# Fitting a Minibinder to a Flavoprotein Surface

The surface that this minibinder covered on its target, a flavoprotein, had two parts. On one side, helices presented a phenylalanine and a tryptophan bordered by acidic residues. On the other, a cluster of loops offered backbone groups and small polar side chains for hydrogen bonding. The 84-residue binder met this surface with its second and fourth helices and a loop.

Target sequence: MRTRGVLYVVGSAGAPIFGIGGFLAKAKAAGWDTCLLLTPIAADWLSAELPTLAEATGRPVRVADRRPGEPRPFPDPDAVLAAPLTFKSLNKWALGLSDSVAIGTLNAALGARVPTVAAPCFSPDLAAHPQTAKSLDVLRACGVRLAEGPGPDDDSGNAFWAGVLAQLDEL

Starting binder: GRVDVEAVERRLDAGDLTYAEAMEAAARLMVQLGVNGEDLTPEDFEQMRGRRSRNPDFTPEERDRMIDLLLKIFAFFREKARQQ

In silico complex, binder last:
């Protein structure tokens, strides 16, 4: 099995987040050593899954800042994935608003020029919002690769996550 | 496909809905409600109740029932987390 290195997976509260466990299994099979970070709302949605996700990555899921006496932080990333990337998370990231561990990690990785894939997930009205194009342009200018968001018939998120894996393979 | 809200609710109330089925229903409800990708809290969903919808496919009553089911599913997730 080829090792691909450390992948930070940063999940926001879009509907495909419910499939993140299946994605983590496939990323591990592809040779990634995964570390999972969730925005607070995503972590709340997945509250019953957090122990399973921690076992899948071999590490605690990060949501909050590290407290004194907690385990050491994740190893340094070789790549970063932001998926699903919601409108709120996109704009915080593009504007540098580090108000959570998840977004702060994205901001730091962008500044350090870590190879990054983002997979947007927006309602049609938010996709059309003028800030969306501006924020995506900032990310593109920084070299972030954009995967496709979920299609209208992708209720399970399977095609979304397959597209994410394909983009990660191209790194 | 459109979520059959009454059928999902019956299965959830009867204890016949698996965790995986509940996650799929939640994802589909968010798409139907047009809020996929908005990072909404339960309080945000509560604030949507009774509000006029620009989506002609759903009455305000249908929309409120979808919100009610989604909130029930989130409560189910939290209860499962407590039991583990």
């Amino acid at each position: 099995m080829r090792t691909r290195g450390v992948l930070y997976v940063v999940g926001s509260a879009g509907a495909p987040i419910f499939g993140i466990g299946g994605f983590l299994a496939k990323a591990k099979a592809a040779g990634w050593d995964t570390c999972l970070l969730l925005t607070p709302i995503a972590a709340d949605w997945l509250s019953a899954e957090l122990p399973t996700l921690a076992e899948a990555t071999g590490r605690p899921v990060r949501v909050a800042d590290r407290r004194p006496g907690e385990p050491r932080p994740f190893p340094d990333p070789d790549a970063v994935l932001a998926a699903p990337l919601t409108f709120k998370s996109l704009n915080k990231w593009a504007l540098g608003l580090s108000d959570s561990v998840a977004i702060g990690t994205l901001n730091a990785a962008l500044g350090a020029r870590v190879p990054t894939v983002a997979a947007p997930c927006f309602s049609p009205d938010l996709a059309a919002h003028p800030q969306t194009a501006k924020s995506l342009d900032v990310l593109r200018a920084c070299g972030v690769r954009l995967a496709e968001g979920p299609g209208p018939d992708d209720d399970s998120g399977n095609a979304f996550w397959a597209g994410v894996l394909a983009q990660l393979d191209e790194l | 496909g459109r979520v059959d809200v009454e059928a999902v609710e019956r299965r959830l109330d009867a204890g016949d809905l698996t965790y995986a089925e509940a996650m799929e229903a939640a994802a589909r409800l968010m798409v139907q409600l047009g809020v996929n990708g908005e990072d909404l809290t339960p309080e945000d969903f509560e604030q949507m109740r009774g509000r006029r919808s620009r989506n002609p496919d759903f009455t305000p009553e249908e929309r409120d029932r979808m919100i009610d089911l989604l909130l029930k599913i989130f409560a189910f997730f939290r209860e499962k987390a407590r039991q583990q």

Every structure and every effect on binding described here was computed, and none was measured. Each mutant was made from the best design so far, the incumbent, and compared with it.

## The binder loop at positions 37 and 40

L40P replaced a binder loop leucine that only grazed the target's I41 and W45. The mutant was a poorer predicted binder. Proline did rest against W45, but its ring may have restricted the backbone at a point that needed some freedom.

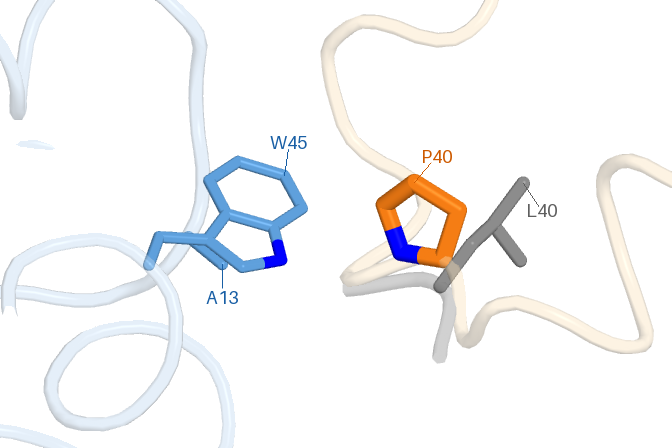
L40P beside target A13 and W45, with the old side chain in gray, the new one in orange and target residues in blue. Each close-up shows one of several predicted models, with close polar atoms joined by dashes; the text goes by what most predictions agree on, which may be fewer bonds.

G37H put a histidine in place of a binder glycine that lay lightly against target A13, G14, T86, F87, C121 and L126. Predicted binding weakened, even though histidine packed against target C121, F122, S123 and P150 and hydrogen-bonded to the F122 backbone. Glycine can adopt backbone angles that other residues find costly, and the loop may have depended on that.

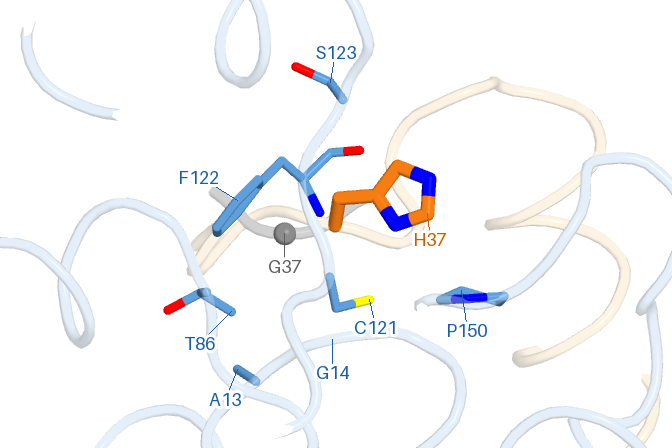
G37H among target A13, G14, T86, C121, F122, S123 and P150.

L40I exchanged the leucine near target I41 and W45 for its isomer. This gave a poorer predicted binder, despite a hydrogen bond from the new residue's backbone to W45. Isoleucine branches close to the backbone, so, like proline, it may have constrained the loop more than leucine did.

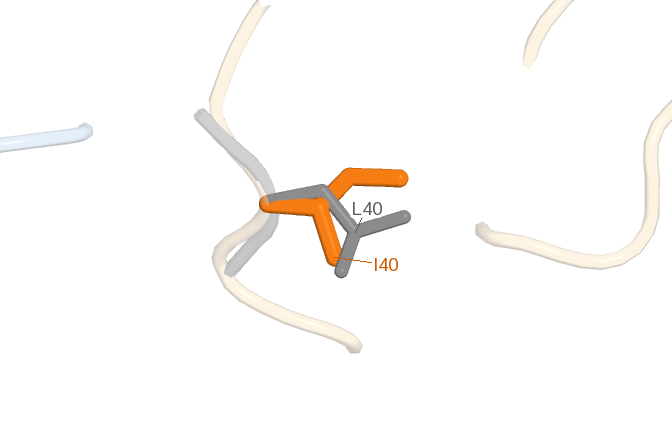
L40I, with no target residue close enough to be drawn.

## Helix 4 and the edges of the site

F77L removed an aromatic ring on binder helix 4 that lay against target F18. The result was a poorer predicted binder. Leucine made only glancing contact with target F18, W45 and A48, which suggested that it lacked the reach and broad face of phenylalanine.

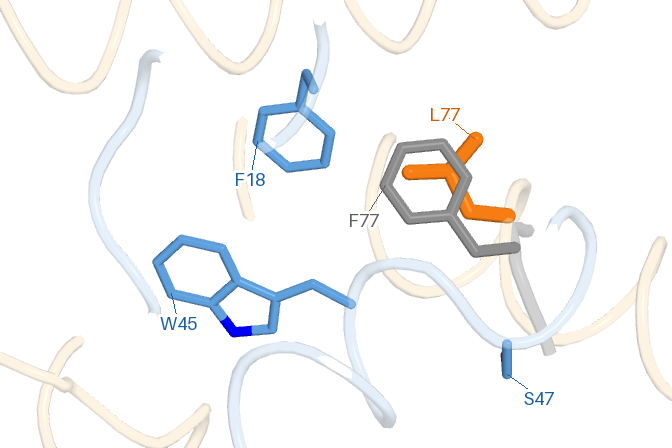
F77L with target F18, W45 and S47.

In the binder loop, E38Q neutralized a glutamate that leaned on target L126. Predicted binding was essentially unchanged, and the incumbent stayed. Glutamine kept the L126 contact, so the shape of this side chain probably mattered more than its charge.

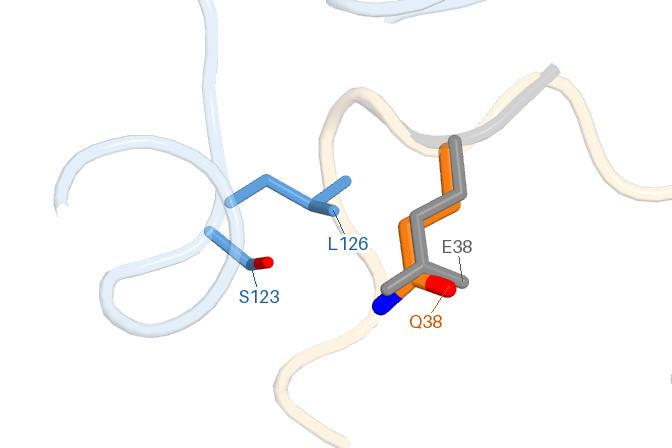
E38Q next to target S123 and L126.

R78Q altered the helix 4 arginine that formed a salt bridge with target D44. The mutant was about as good a predicted binder as the incumbent and was not kept. Glutamine hydrogen-bonded to the D44 backbone instead, and the salt bridge appeared dispensable.

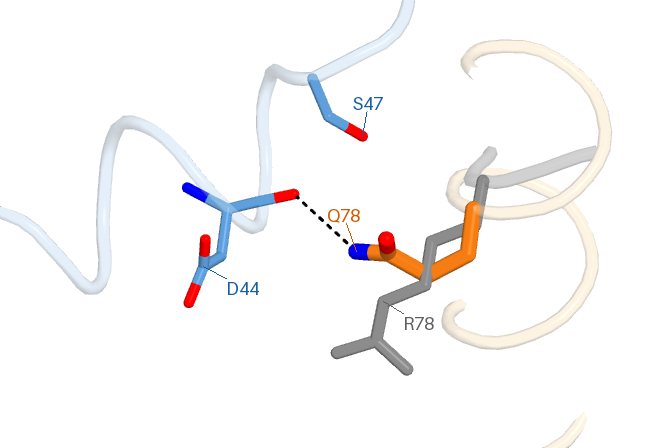
R78Q with target D44 and S47.

R78S shortened the same partner of target D44 much further. Again the prediction hardly moved, and arginine was retained. Serine merely brushed target S47, suggesting that neither contact with D44 had contributed much. Exposed polar pairs often add little because water competes for both partners.

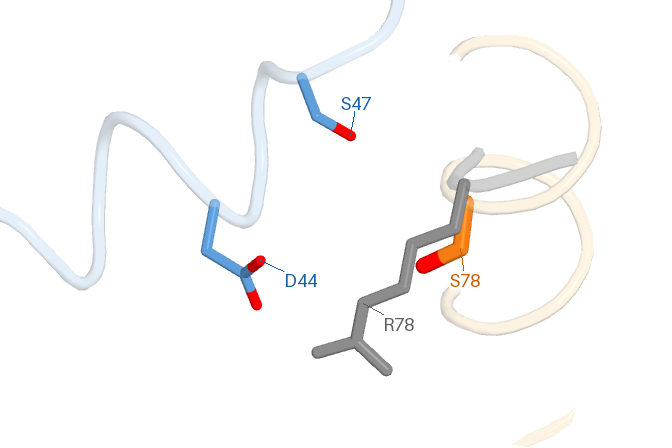
R78S with target D44 and S47.

A81V enlarged a binder alanine nestled against target S47 and A48. It made a poorer predicted binder. Valine touched the same residues, so the contacts did not explain the loss, though its bulk or weaker preference for helices could have played a part.

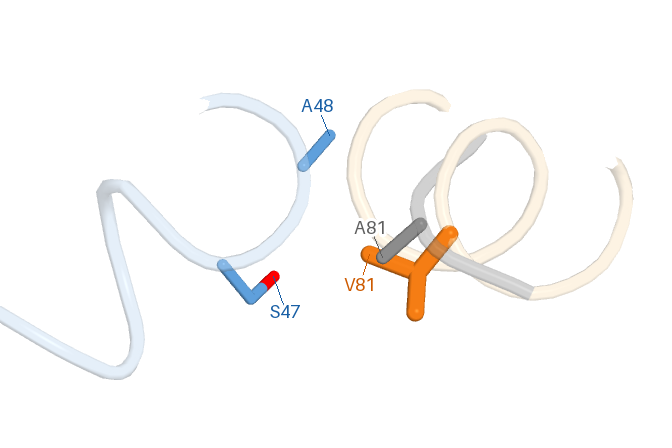
A81V facing target S47 and A48.

## Helix 2 and the adjoining loop

A27V, D39K and F77L came together. The binder's A27 had rested on target A15, and its F77 on target F18. Its D39 had hydrogen-bonded to target T86 and the A13 backbone while packing against T86 and K88. This was a far poorer predicted binder, and it could not be placed reliably on the target. A positive charge beside K88 was a plausible cause, but F77L had already hurt alone, and valine may have added crowding.

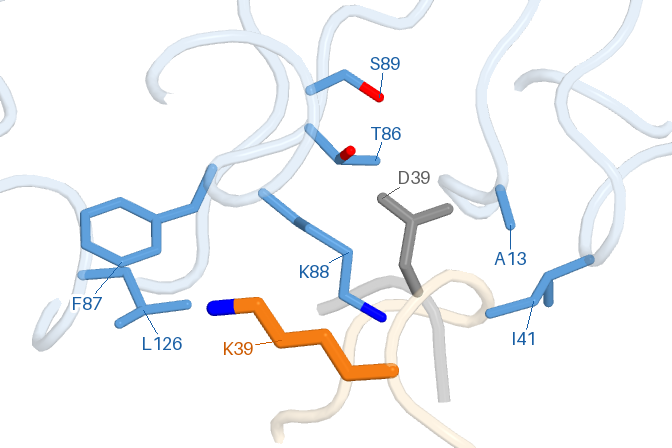
D39K, with the mutant laid onto the earlier design's pose, among target A13, I41, T86, F87, K88, S89 and L126.

Another mutant combined M23R, R28K and L40P. On the binder, M23 had touched target F18, R28 had formed a salt bridge with target D155, and L40 had skimmed target I41 and W45. The combination was a poorer predicted binder. The new arginine kept the F18 contact, hydrogen-bonded to that residue's backbone and paired with target E49, while lysine touched D155 without a salt bridge. Proline again met W45, and its earlier penalty might have accounted for the loss.

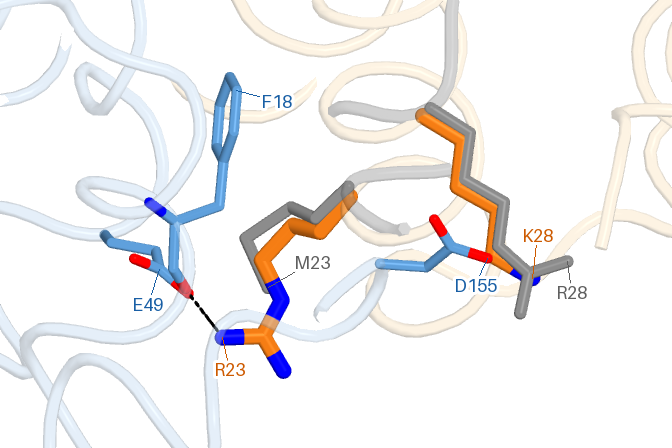
M23R and R28K with target F18, E49 and D155.

A27K placed a long, charged side chain where the binder's alanine had sat against target A15. Predicted binding fell. Lysine reached target A15, F18 and S156 and hydrogen-bonded to the backbones of D155 and S156, but binder R28 lost its packing and salt bridge with D155. The lysine seemed to gain its contacts at its neighbor's expense.

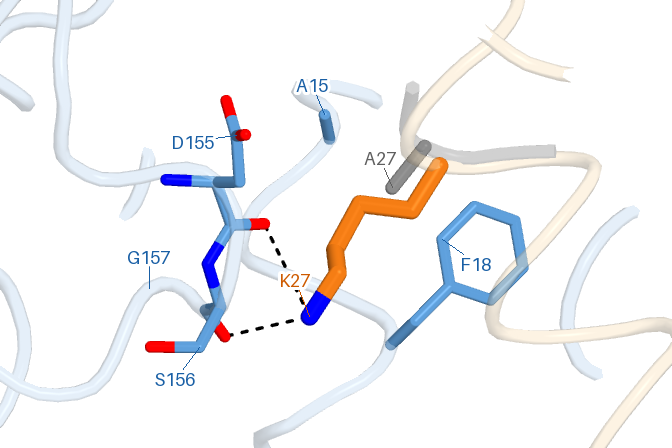
A27K among target A15, F18, D155, S156 and G157.

G37S, D39S and F74I changed the binder's lightly touching loop glycine, the aspartate bonded to target A13 and T86, and a phenylalanine lying on target W45. The mutant was a poorer predicted binder and sat differently on the target. Binder S37 found no stable partner, S39 only grazed target K88, and I74 contacted target F18 and W45. Losing the aspartate's hydrogen bonds may have unmoored the loop, although the substitutions were not tested separately.

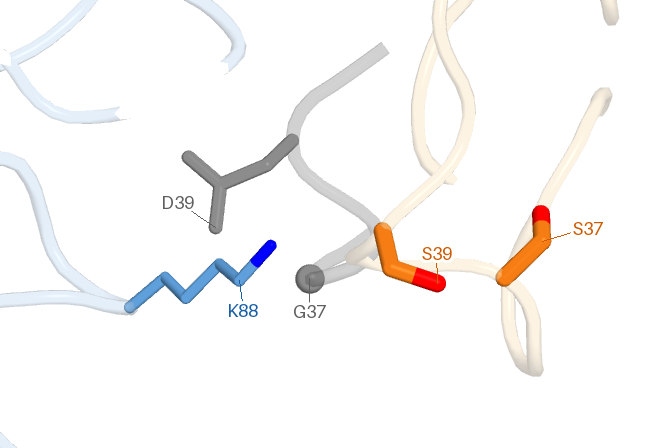
D39S and G37S with target K88, the old binder laid onto the new pose.

N36P replaced a binder loop asparagine that touched target A15, hydrogen-bonded to its backbone and shared a backbone-to-backbone hydrogen bond with target S123. The mutant was a far better predicted binder and became the incumbent. Proline packed against S123, and its backbone now bonded to that of A15. Elsewhere, the backbone of binder D39 gained a hydrogen bond to the target's A13 backbone, and that of binder G1 gained one to target D155. Proline probably held this part of the loop in a shape that matched the target.

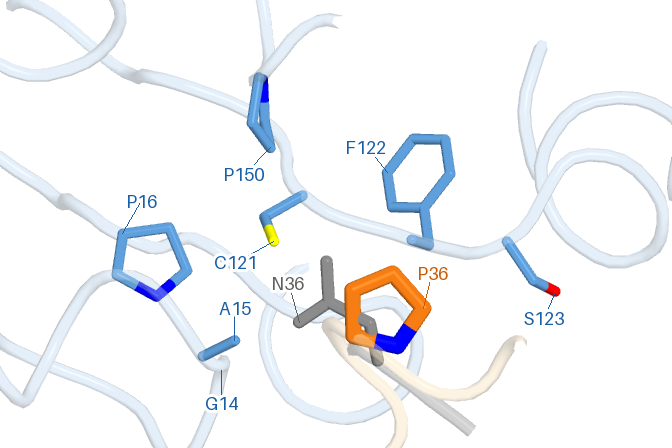
N36P among target G14, A15, P16, C121, F122, S123 and P150.

## Around the target's aromatic patch

G1Y, M23Q and M30L were added to the design carrying P36. Binder G1 had bonded to target D155, M23 had lain against target F18, and M30 had touched target A15, F18 and W45. A better predicted binder resulted, and all three substitutions passed into the new incumbent.

Glutamine kept the F18 contact and added a hydrogen bond to target E49, leucine packed against A15 and W45, and tyrosine scarcely reached D155. Binder P36 gained contact with target F122, and the binder's D39 backbone bonded to target K88, while hydrogen bonds from binder E38 to target S123 and binder L40 to target W45 disappeared. Glutamine seemed well suited to a spot between an aromatic ring and an acid, but no single substitution could be credited.

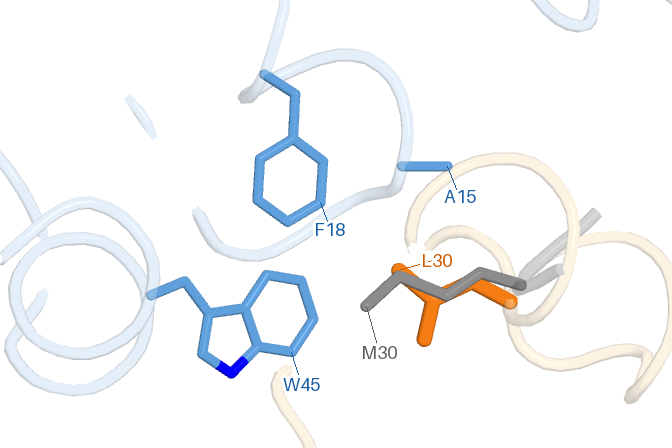
M30L with target A15, F18 and W45.

Y19I, D39T and R54Y replaced a binder tyrosine resting on target A48 and E49, the aspartate engaging target A13, T86 and K88, and an arginine just reaching target D125. The mutant was a far poorer predicted binder. Isoleucine kept the old tyrosine's partners, and the new tyrosine made no lasting contact. Threonine still hydrogen-bonded to T86, but no longer to A13 or K88. Binder Q23 also lost its bond to E49, and binder P36 and A81 lost their packing on target F122 and A48, respectively. The thinner network at binder position 39 was a likely cause, though not an isolated one.

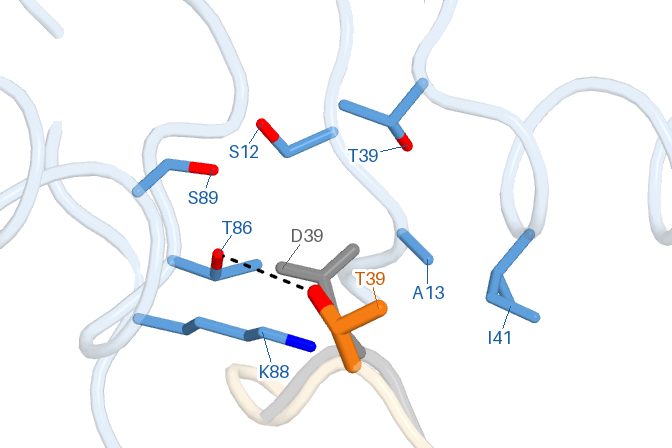
Binder D39T among target S12, A13, T39, I41, T86, K88 and S89.

Q23P changed the helix 2 glutamine that contacted target F18 and hydrogen-bonded to E49. Predicted binding declined. Proline still touched F18 but could not supply the bond to E49, and, lacking a backbone amide hydrogen, it may also have disturbed the helix.

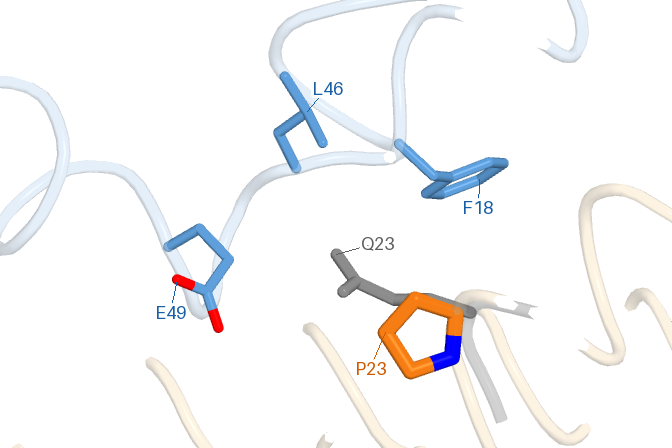
Q23P with target F18, L46 and E49.

G34E, F74R and R78F altered a binder glycine close to target S123, the phenylalanine on target W45 and the arginine paired with target D44. Together they made a poorer predicted binder. Glutamate hardly engaged S123, the new arginine lay on W45 and took over the D44 salt bridge, and the new phenylalanine met target D44 and S47. Binder L30 lost contact with W45, while binder G37 and D39 lost backbone-to-backbone bonds with target F87 and A13, respectively. Since position 78 had tolerated other changes, putting a charge on W45 or replacing the glycine seemed the likelier cause.

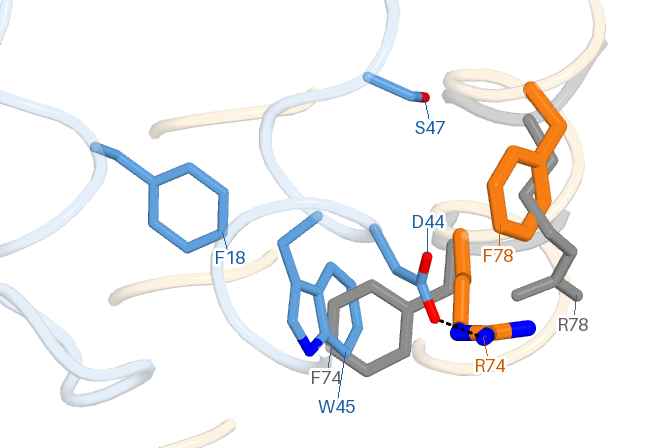
F74R and R78F with target F18, D44, W45 and S47.

## The interface as a whole

The best design carried G1Y, M23Q, M30L and N36P, and it was a far better predicted binder than the starting sequence.

Final binder: YRVDVEAVERRLDAGDLTYAEAQEAAARLLVQLGVPGEDLTPEDFEQMRGRRSRNPDFTPEERDRMIDLLLKIFAFFREKARQQ

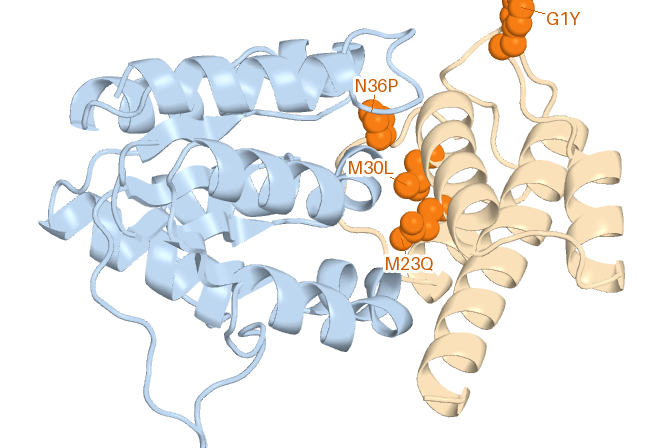
The final complex, with the target in pale blue, the binder in pale orange and side chains that differ from the start as orange spheres.

Against the target's loops, the predictions favored a precisely shaped binder loop. Proline at 36 gave the clearest gain, alongside glycine at 37, leucine at 40 and an aspartate at 39 that bonded to target A13, T86 and K88. Every mutant lacking that aspartate fared worse, although each carried other substitutions too.

Around target F18 and W45, the favored binder had phenylalanines at 74 and 77, a hydrophobic residue at 30 and small alanines at 27 and 81. At the acidic border, its glutamine at 23 reached target E49 and its arginine at 28 paired with target D155. Charge at binder positions 38 and 78 appeared optional.

The predictions disfavored proline at binder positions 23 and 40, isoleucine at 40, a smaller side chain at 77, and added bulk at 27, 37 or 81. Extra contacts alone were a poor guide, since several mutants gained them and still lost predicted affinity.